The target is a RiboL-PSP-HEPN domain-containing protein from Gammaproteobacteria.

Target sequence: MTSNPVSTYSPTATYLAFEVAINRIDALITTADTFHLQLYYSNVVGAMEKYLYDLYVGEIEACDTAFNLMCELPKFSVQKFPLKQIFNQNIKDIVINSVKNIVWHRINDLDPMFKKTFGIKMNISQKLKNKLATRHHFVHRNGFDLHGNVVSLTLQDVQDAIVVIKDFVIDIDKKFHTYFQSK

Starting minibinder sequence: MRRSSRGRARARIAREVREGARVLDRFFPGLSPRLRRYALRLYRQALELIEREGLSTEEARDRVDDAIERYAEERGSPEDEEELHLAMFQLF

Backbone model:
């Protein structure tokens, strides 16, 4: 017995922008030296961050139901504002600014946000966790891991990160498309 | 000679952990006593890493997240992992 057919998937504009960024990186890495490979690796993670940011923030700005669900998250439900700030500014914008200022590559914080707000469970693989951990080493430790060993990146390492992150992002985009059509 | 700068740091960390405990009790009253104790232990360890080893908050949080993953794999459950991550998100 077949389930009801799911709507034909159409990528979000946010995904298309991510895809452009990723394809540009993919085209450039084949001639990169070790230093540029580290920069491109960071840029791959950055493209993921921008996708997640634009998707989430865009929806809570555009949809009051999504905004209200986000406000039920404990992280954001306890915001306190000086009274004079409230009189001079839109409260919705102030709250959204606090959302904008979280760490957008910390996927374990984002997963409950996406689950609460959109009903989306992120597919967080061990491969994805490993790729994000590798990025931490050369961004925060000048190319060394927590044990003082040199973190050496190859072309294959960046290509693998692109595959893993594309798979992660496309899964979210498909689920978001379903969310958007059913709201 | 040594000053009590270590004592001041320890006292500051203890205050932060006590405030963290109040935060968990307020926002996660259903958190089991076992998970609550573990979450606060991780939070204290993160604060100590920042103070004594000079880690950034982000690096210390990454260490906590690695520990949570290992805990969930070895002793806990996916639900425990989710609750611990939510607790850390609130504390950090």
């Amino acid at each position: 017995m077949t389930s009801n057919p799911v709507s034909t998937y159409s990528p979000t504009a946010t995904y298309l922008a991510f895809e452009v960024a990723i394809n540009r990186i993919d085209a450039l890495i084949t001639t990169a030296d070790t230093f540029h490979l580290q920069l491109y690796y960071s840029n791959v993670v950055g493209a993921m961050e921008k996708y997640l940011y634009d998707l989430y923030v865009g929806e809570i700005e555009a949809c009051d139901t999504a905004f209200n669900l986000m406000c039920e998250l404990p992280k954001f439900s306890v915001q306190k504002f000086p009274l004079k700030q409230i009189f001079n500014q839109n409260i919705k914008d102030i709250v959204i600014n606090s959302v904008k200022n979280i760490v957008w590559h910390r996927i374990n914080d984002l997963d409950p946000m996406f689950k609460k707000t959109f009903g989306i469970k992120m597919n967080i693989s061990q491969k994805l966790k490993n790729k994000l951990a590798t990025r931490h080493h050369f961004v925060h430790r000048n190319g060394f891991d927590l044990h003082g060993n040199v973190v050496s990146l190859t072309l294959q390492d960046v290509q693998d990160a692109i595959v893993v992150i594309k798979d992660f992002v496309i899964d979210i985009d498909k689920k978001f498309h379903t969310y958007f059509q059913s709201k | 000679m040594r000053r009590s700068s270590r004592g001041r740091a320890r006292a500051r960390i203890a205050r932060e952990v006590r405030e963290g405990a109040r935060v968990l009790d307020r926002f996660f009253p259903g958190l089991s006593p076992r998970l609550r104790r573990y979450a606060l232990r991780l939070y204290r360890q993160a604060l100590e890493l920042i103070e004594r080893e000079g880690l950034s908050t982000e690096e210390a949080r990454d260490r906590v997240d690695d520990a949570i993953e290992r805990y969930a794999e070895e002793r806990g459950s996916p639900e425990d992992e989710e609750e611990l991550h939510l607790a850390m998100f609130q504390l950090f």

All structures and binding outcomes described here are computational predictions, and none has been measured.

## Round 1: R26N

The first substitution, R26N, replaces an arginine in binder helix 1 that only grazes target V78. The variant ranks lower than the starting design, which remains the parent sequence, the best design so far. No reliable bound structure emerges, and so faint an original contact does not explain the loss.

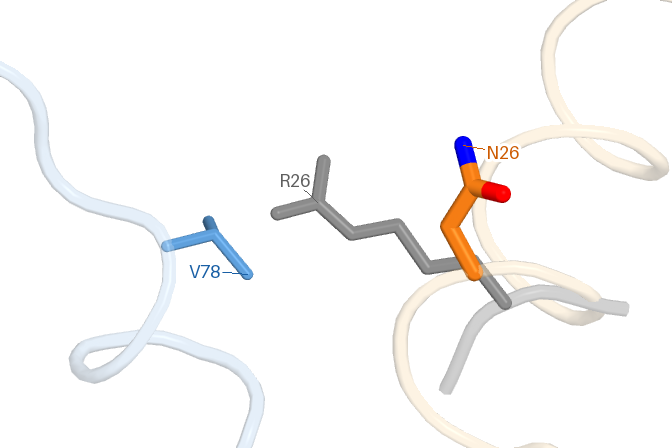
R26N near target V78, with the old side chain in gray, the new one in orange and target residues in blue. Only one of the repeated predictions is pictured each time, with dashes for its possible hydrogen bonds; only those that persist from model to model count as bonds in the text.

## Round 2: F89Y

Binder F89, in helix 4, rests against target K75, D109 and M113 and makes a backbone hydrogen bond to K75. With F89Y, computed binding goes down sharply. The variant cannot be placed with confidence, but the added hydroxyl may be hard to fit or bury at this site.

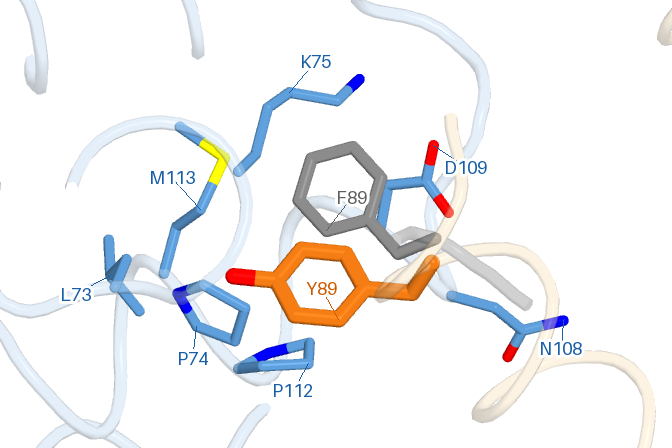
F89Y among target residues including K75, D109 and M113.

## Round 3: R61E

R61E reverses a charge in binder helix 3, where R61 forms a salt bridge with target D109 and lies against target R106 despite their like charges. The substitution is expected to hurt considerably. There is no dependable model of the new complex, although repulsion between the glutamate and D109 is a likely cause.

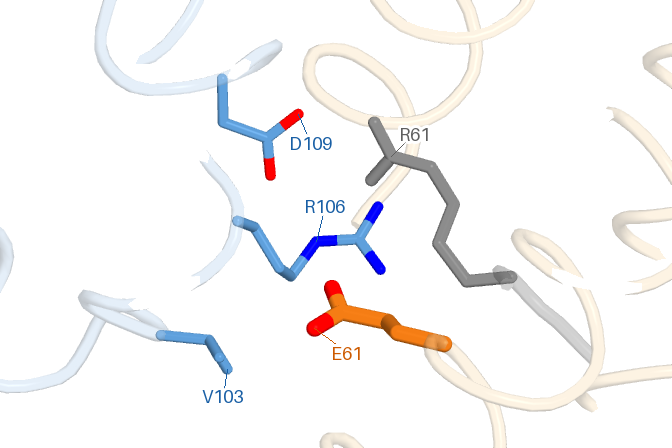
R61E beside target V103, R106 and D109.

## Round 4: R61Q

R61Q puts a neutral amide in place of the same arginine, the partner of target D109. This variant also ranks far below the parent sequence and has no trustworthy pose. Repulsion cannot account for both results, which suggests that the arginine's salt bridge or its reach is itself valuable.

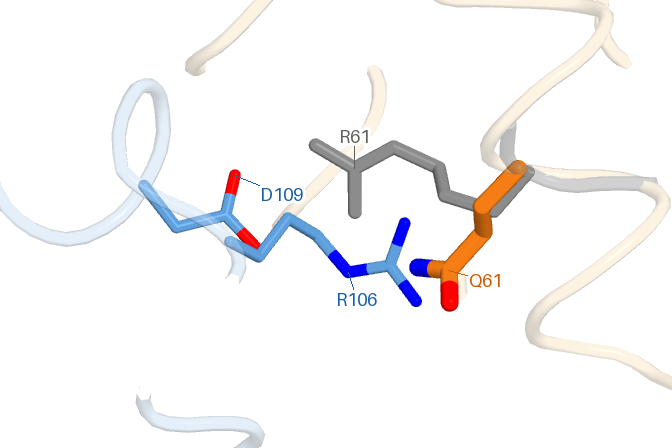
R61Q laid onto the parent's pose, with target R106 and D109.

## Round 5: E58Q

E58Q neutralizes a helix 3 glutamate that hydrogen bonds to target H105 and H140 and pairs with target R135. Computed binding is essentially unchanged, and the parent sequence is retained. Q58 instead lies against target V103 and hydrogen bonds to target R106, while binder D66 gains a salt bridge to target R141. The new contacts may roughly compensate for the old ones.

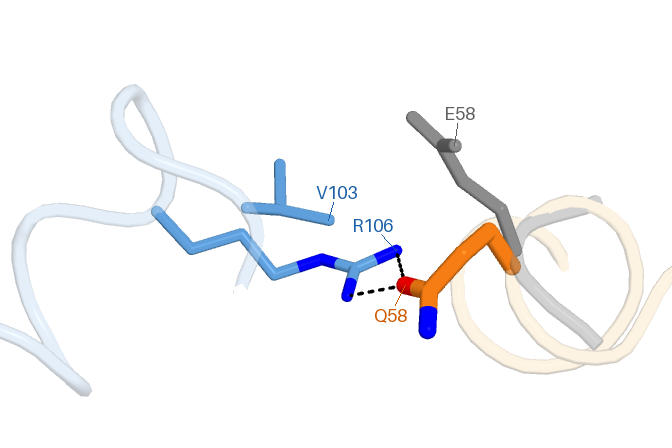
E58Q with target V103 and R106, the parent laid onto the new pose.

## Round 6: E82M

Binder E82, in helix 4, forms a salt bridge with target K121 but also sits near the like charge of target D111. E82M ranks lower. With no credible pose the reason is tentative, but losing the attraction may cost more than relieving the repulsion gains.

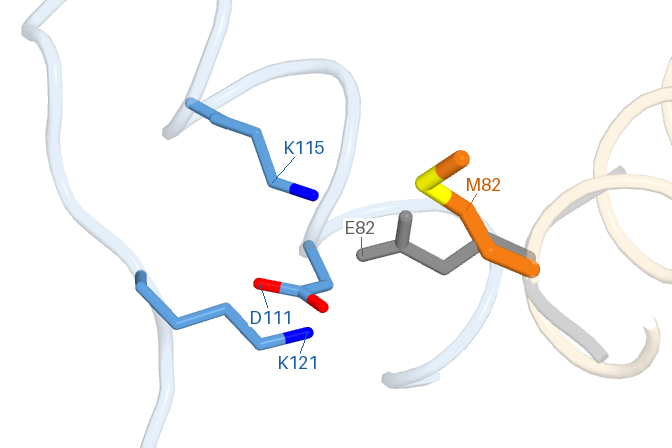
E82M laid onto the parent's pose, with target D111, K115 and K121.

## Round 7: L86F

L86F enlarges a helix 4 leucine that rests on target P112. The change is expected to hurt, and the starting design remains the parent sequence. The bound arrangement is uncertain; the rigid ring may be too bulky for the space against the proline.

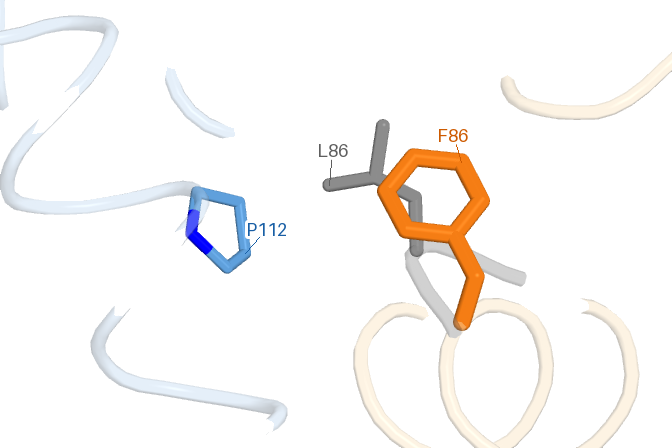
L86F next to target P112.

## Round 8: R63L

In binder helix 3, R63L replaces an arginine that lies against target L146. Computed binding goes up, and the variant becomes the parent sequence. L63 only brushes L146, so added contact does not explain the gain. Leucine may favor the helix, or removing a positive charge may ease the approach to a target surface rich in arginine and lysine.

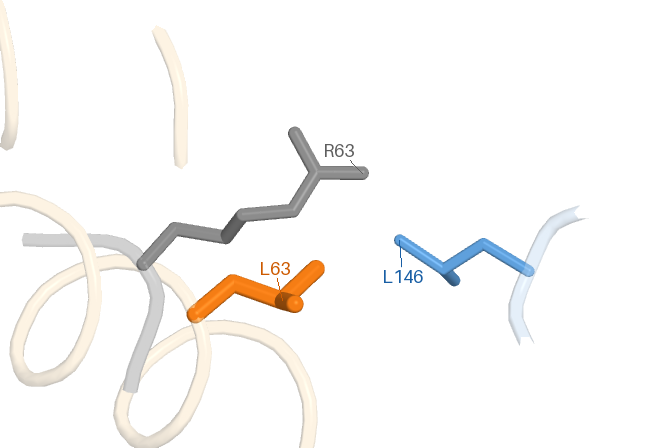
R63L next to target L146.

## Round 9: F89Y

F89Y is now made in the R63L background, where binder F89 still contacts target K75, D109 and M113. The variant ranks far lower and is discarded. Once more no reliable complex is predicted, and the repetition supports the inference that the site tolerates the extra hydroxyl poorly.

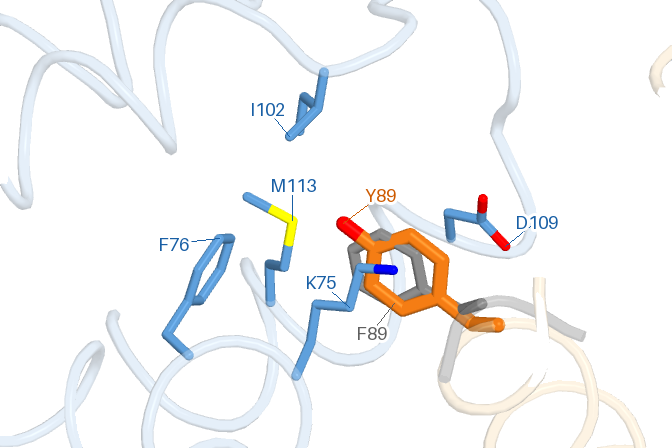
F89Y among target K75, F76, I102, D109 and M113.

## Round 10: Y38E

Y38E alters a residue in binder helix 2 that has no consistent contact with the target. It is expected to help, making R63L+Y38E the parent sequence. E38 is no more engaged than the tyrosine was, although binder E82 regains its salt bridge to target K121. The effect is presumably indirect, perhaps through a more negative binder facing a basic surface.

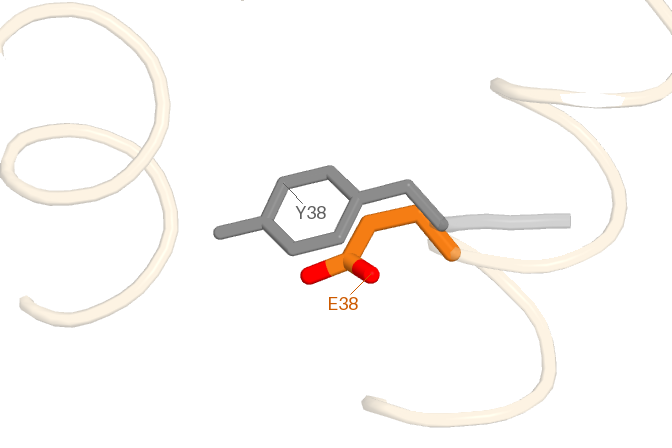
Y38E, with no target residue close enough to be drawn.

## Round 11: F89M

F89M substitutes a flexible thioether for the ring that, in this parent sequence, contacts target K75, I102, D109 and M113. The variant ranks higher and is carried forward.

M89 keeps all four contacts and the backbone hydrogen bond to K75, while the binder shifts on the target. Binder S56 now meets target H140, binder E58 hydrogen bonds to target H105, and binder R26 approaches the like charge of target K80. In exchange, E58 loses its backbone hydrogen bond to target R106, and binder E59 and R61 no longer pack against target H140 and R106, respectively. Methionine may adapt to the site more readily than a ring, letting the rest of the interface settle.

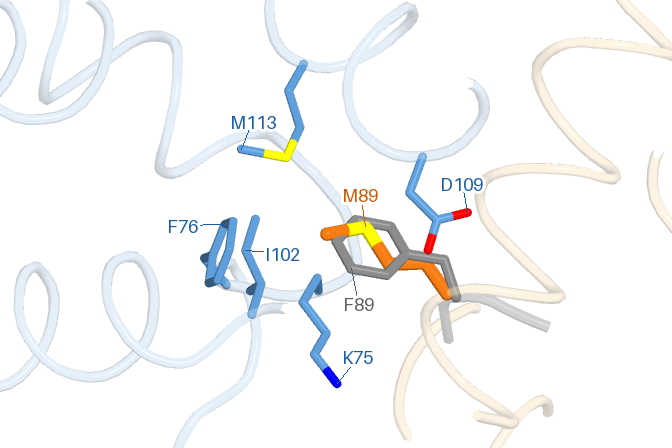
F89M among target K75, F76, I102, D109 and M113.

## Round 12: M89L

M89L places a branched side chain where the methionine touches target K75, I102, D109 and M113. Computed binding goes down, so methionine stays. L89 retains three of these partners but loses I102, suggesting that it lacks the necessary reach. Binder E59 also loses contact with target H137, and binder Q90 its hydrogen bond to target P74. New packing by binder R61 and L86 apparently does not make up the difference.

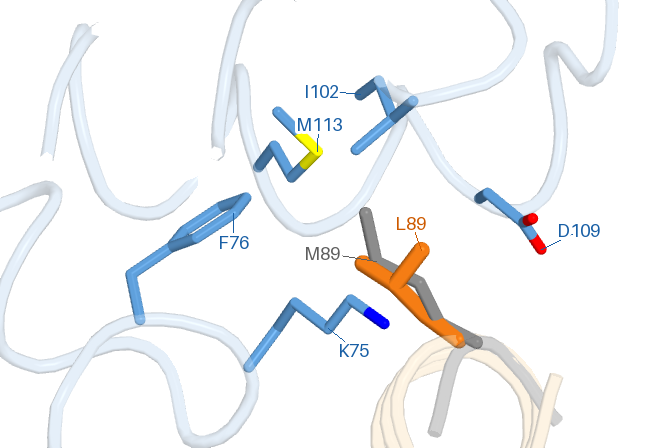
M89L among target K75, F76, I102, D109 and M113.

## Round 13: E82M

E82M returns in a parent sequence where binder E82 lies along target K115 and forms a salt bridge with it. The variant ranks far lower. M82 still touches K115 and adds target P112, and binder E59 gains packing against target R141. As in round 6, the likely cost is the lost pairing with a lysine, which extra nonpolar contact does not seem to replace.

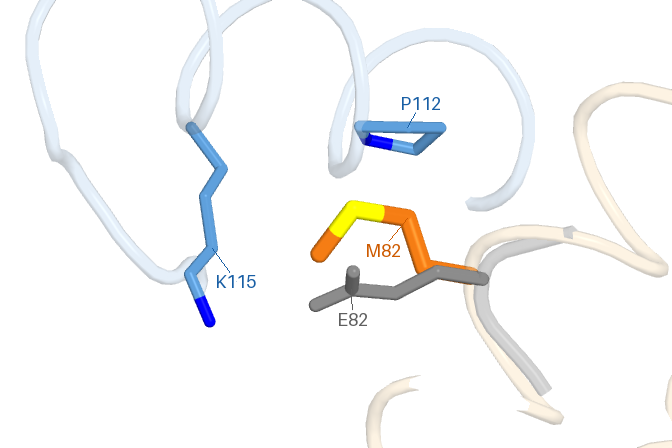
E82M beside target P112 and K115.

## Round 14: T57G

T57G removes the side chain of a threonine at the start of binder helix 3, in marginal contact with target R106. It is expected to hurt substantially. G57 has no consistent target contact, binder E59 stops packing against target H137, and binder M89 loses its backbone hydrogen bond to target K75. Glycine's flexibility may loosen the helix and disturb the wider interface.

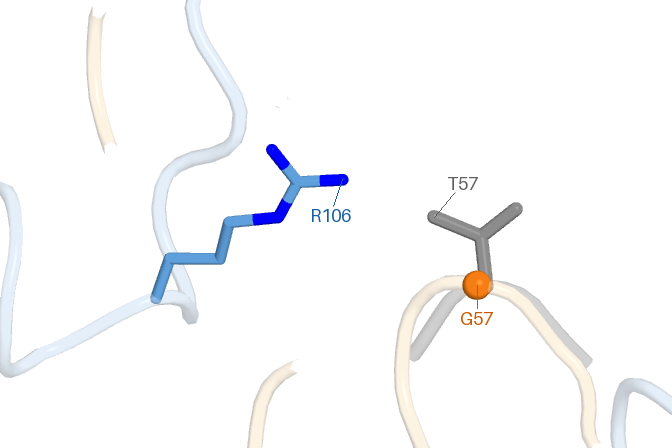
T57G near target R106.

## Round 15: G54A

G54A adds a methyl group in the binder loop before helix 3, where the glycine lightly touches target R141 and L146. Computed binding goes down, and the substitution is not kept. A54 gains a backbone hydrogen bond to R141 and binder R61 packs against target R106, but binder E59 loses its packing on target H137. The loop may need a backbone conformation that glycine adopts more easily.

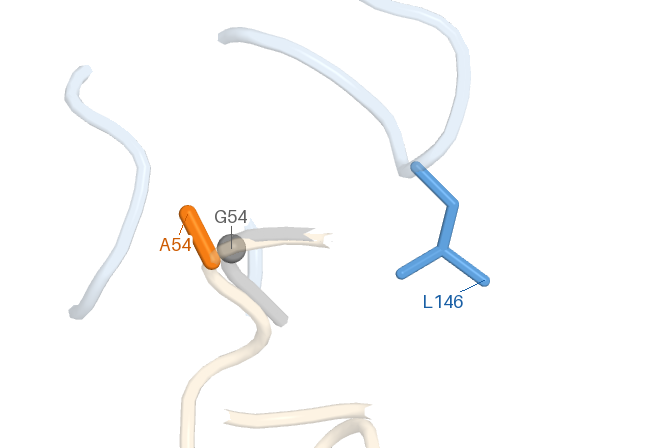
G54A near target L146.

## The final design and the target's preferences

The best design is R63L+Y38E+F89M, which ranks far higher than the starting design and has a confidently predicted interface.

Final sequence: MRRSSRGRARARIAREVREGARVLDRFFPGLSPRLRREALRLYRQALELIEREGLSTEEARDLVDDAIERYAEERGSPEDEEELHLAMMQLF

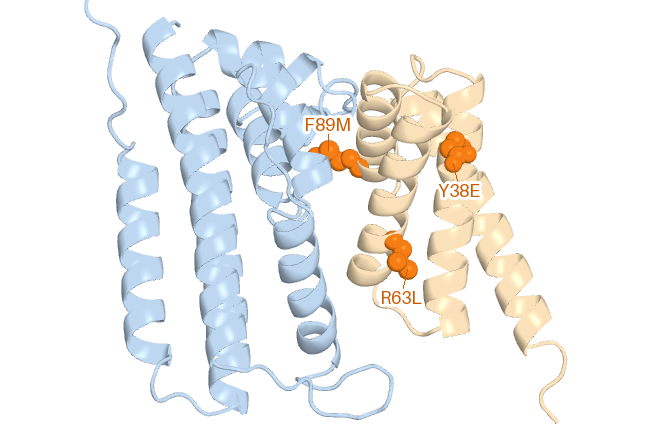
The final complex, with the target in pale blue, the binder in pale orange and the substituted side chains as orange spheres.

The predictions favor an interface carried by binder helices 3 and 4. Position 89 is best served by a long, flexible, nonpolar side chain that reaches target I102 as well as K75, D109 and M113. Methionine outranks phenylalanine and leucine there, and tyrosine fares very poorly. Nearby, leucine is preferred to phenylalanine at position 86, against target P112.

Around this patch, the predictions favor complementary charges, especially arginine at binder position 61 for target D109 and glutamate at 82 for target K115. Binder E58 and E59 pair with target R106 and R141, and binder D66 and E69 with target K129. Of these four acids only E58 is varied, and it tolerates glutamine.

At the margin of the interface and beyond, leucine at binder position 63 and glutamate at 38 are expected to help, and both make the binder more negative. Sparse contact does not make a position free to change, however, since R26N, G54A and T57G all lower computed binding. Above all, the predictions argue against tyrosine at 89, losing the charges at 61 and 82, and glycine at the start of helix 3.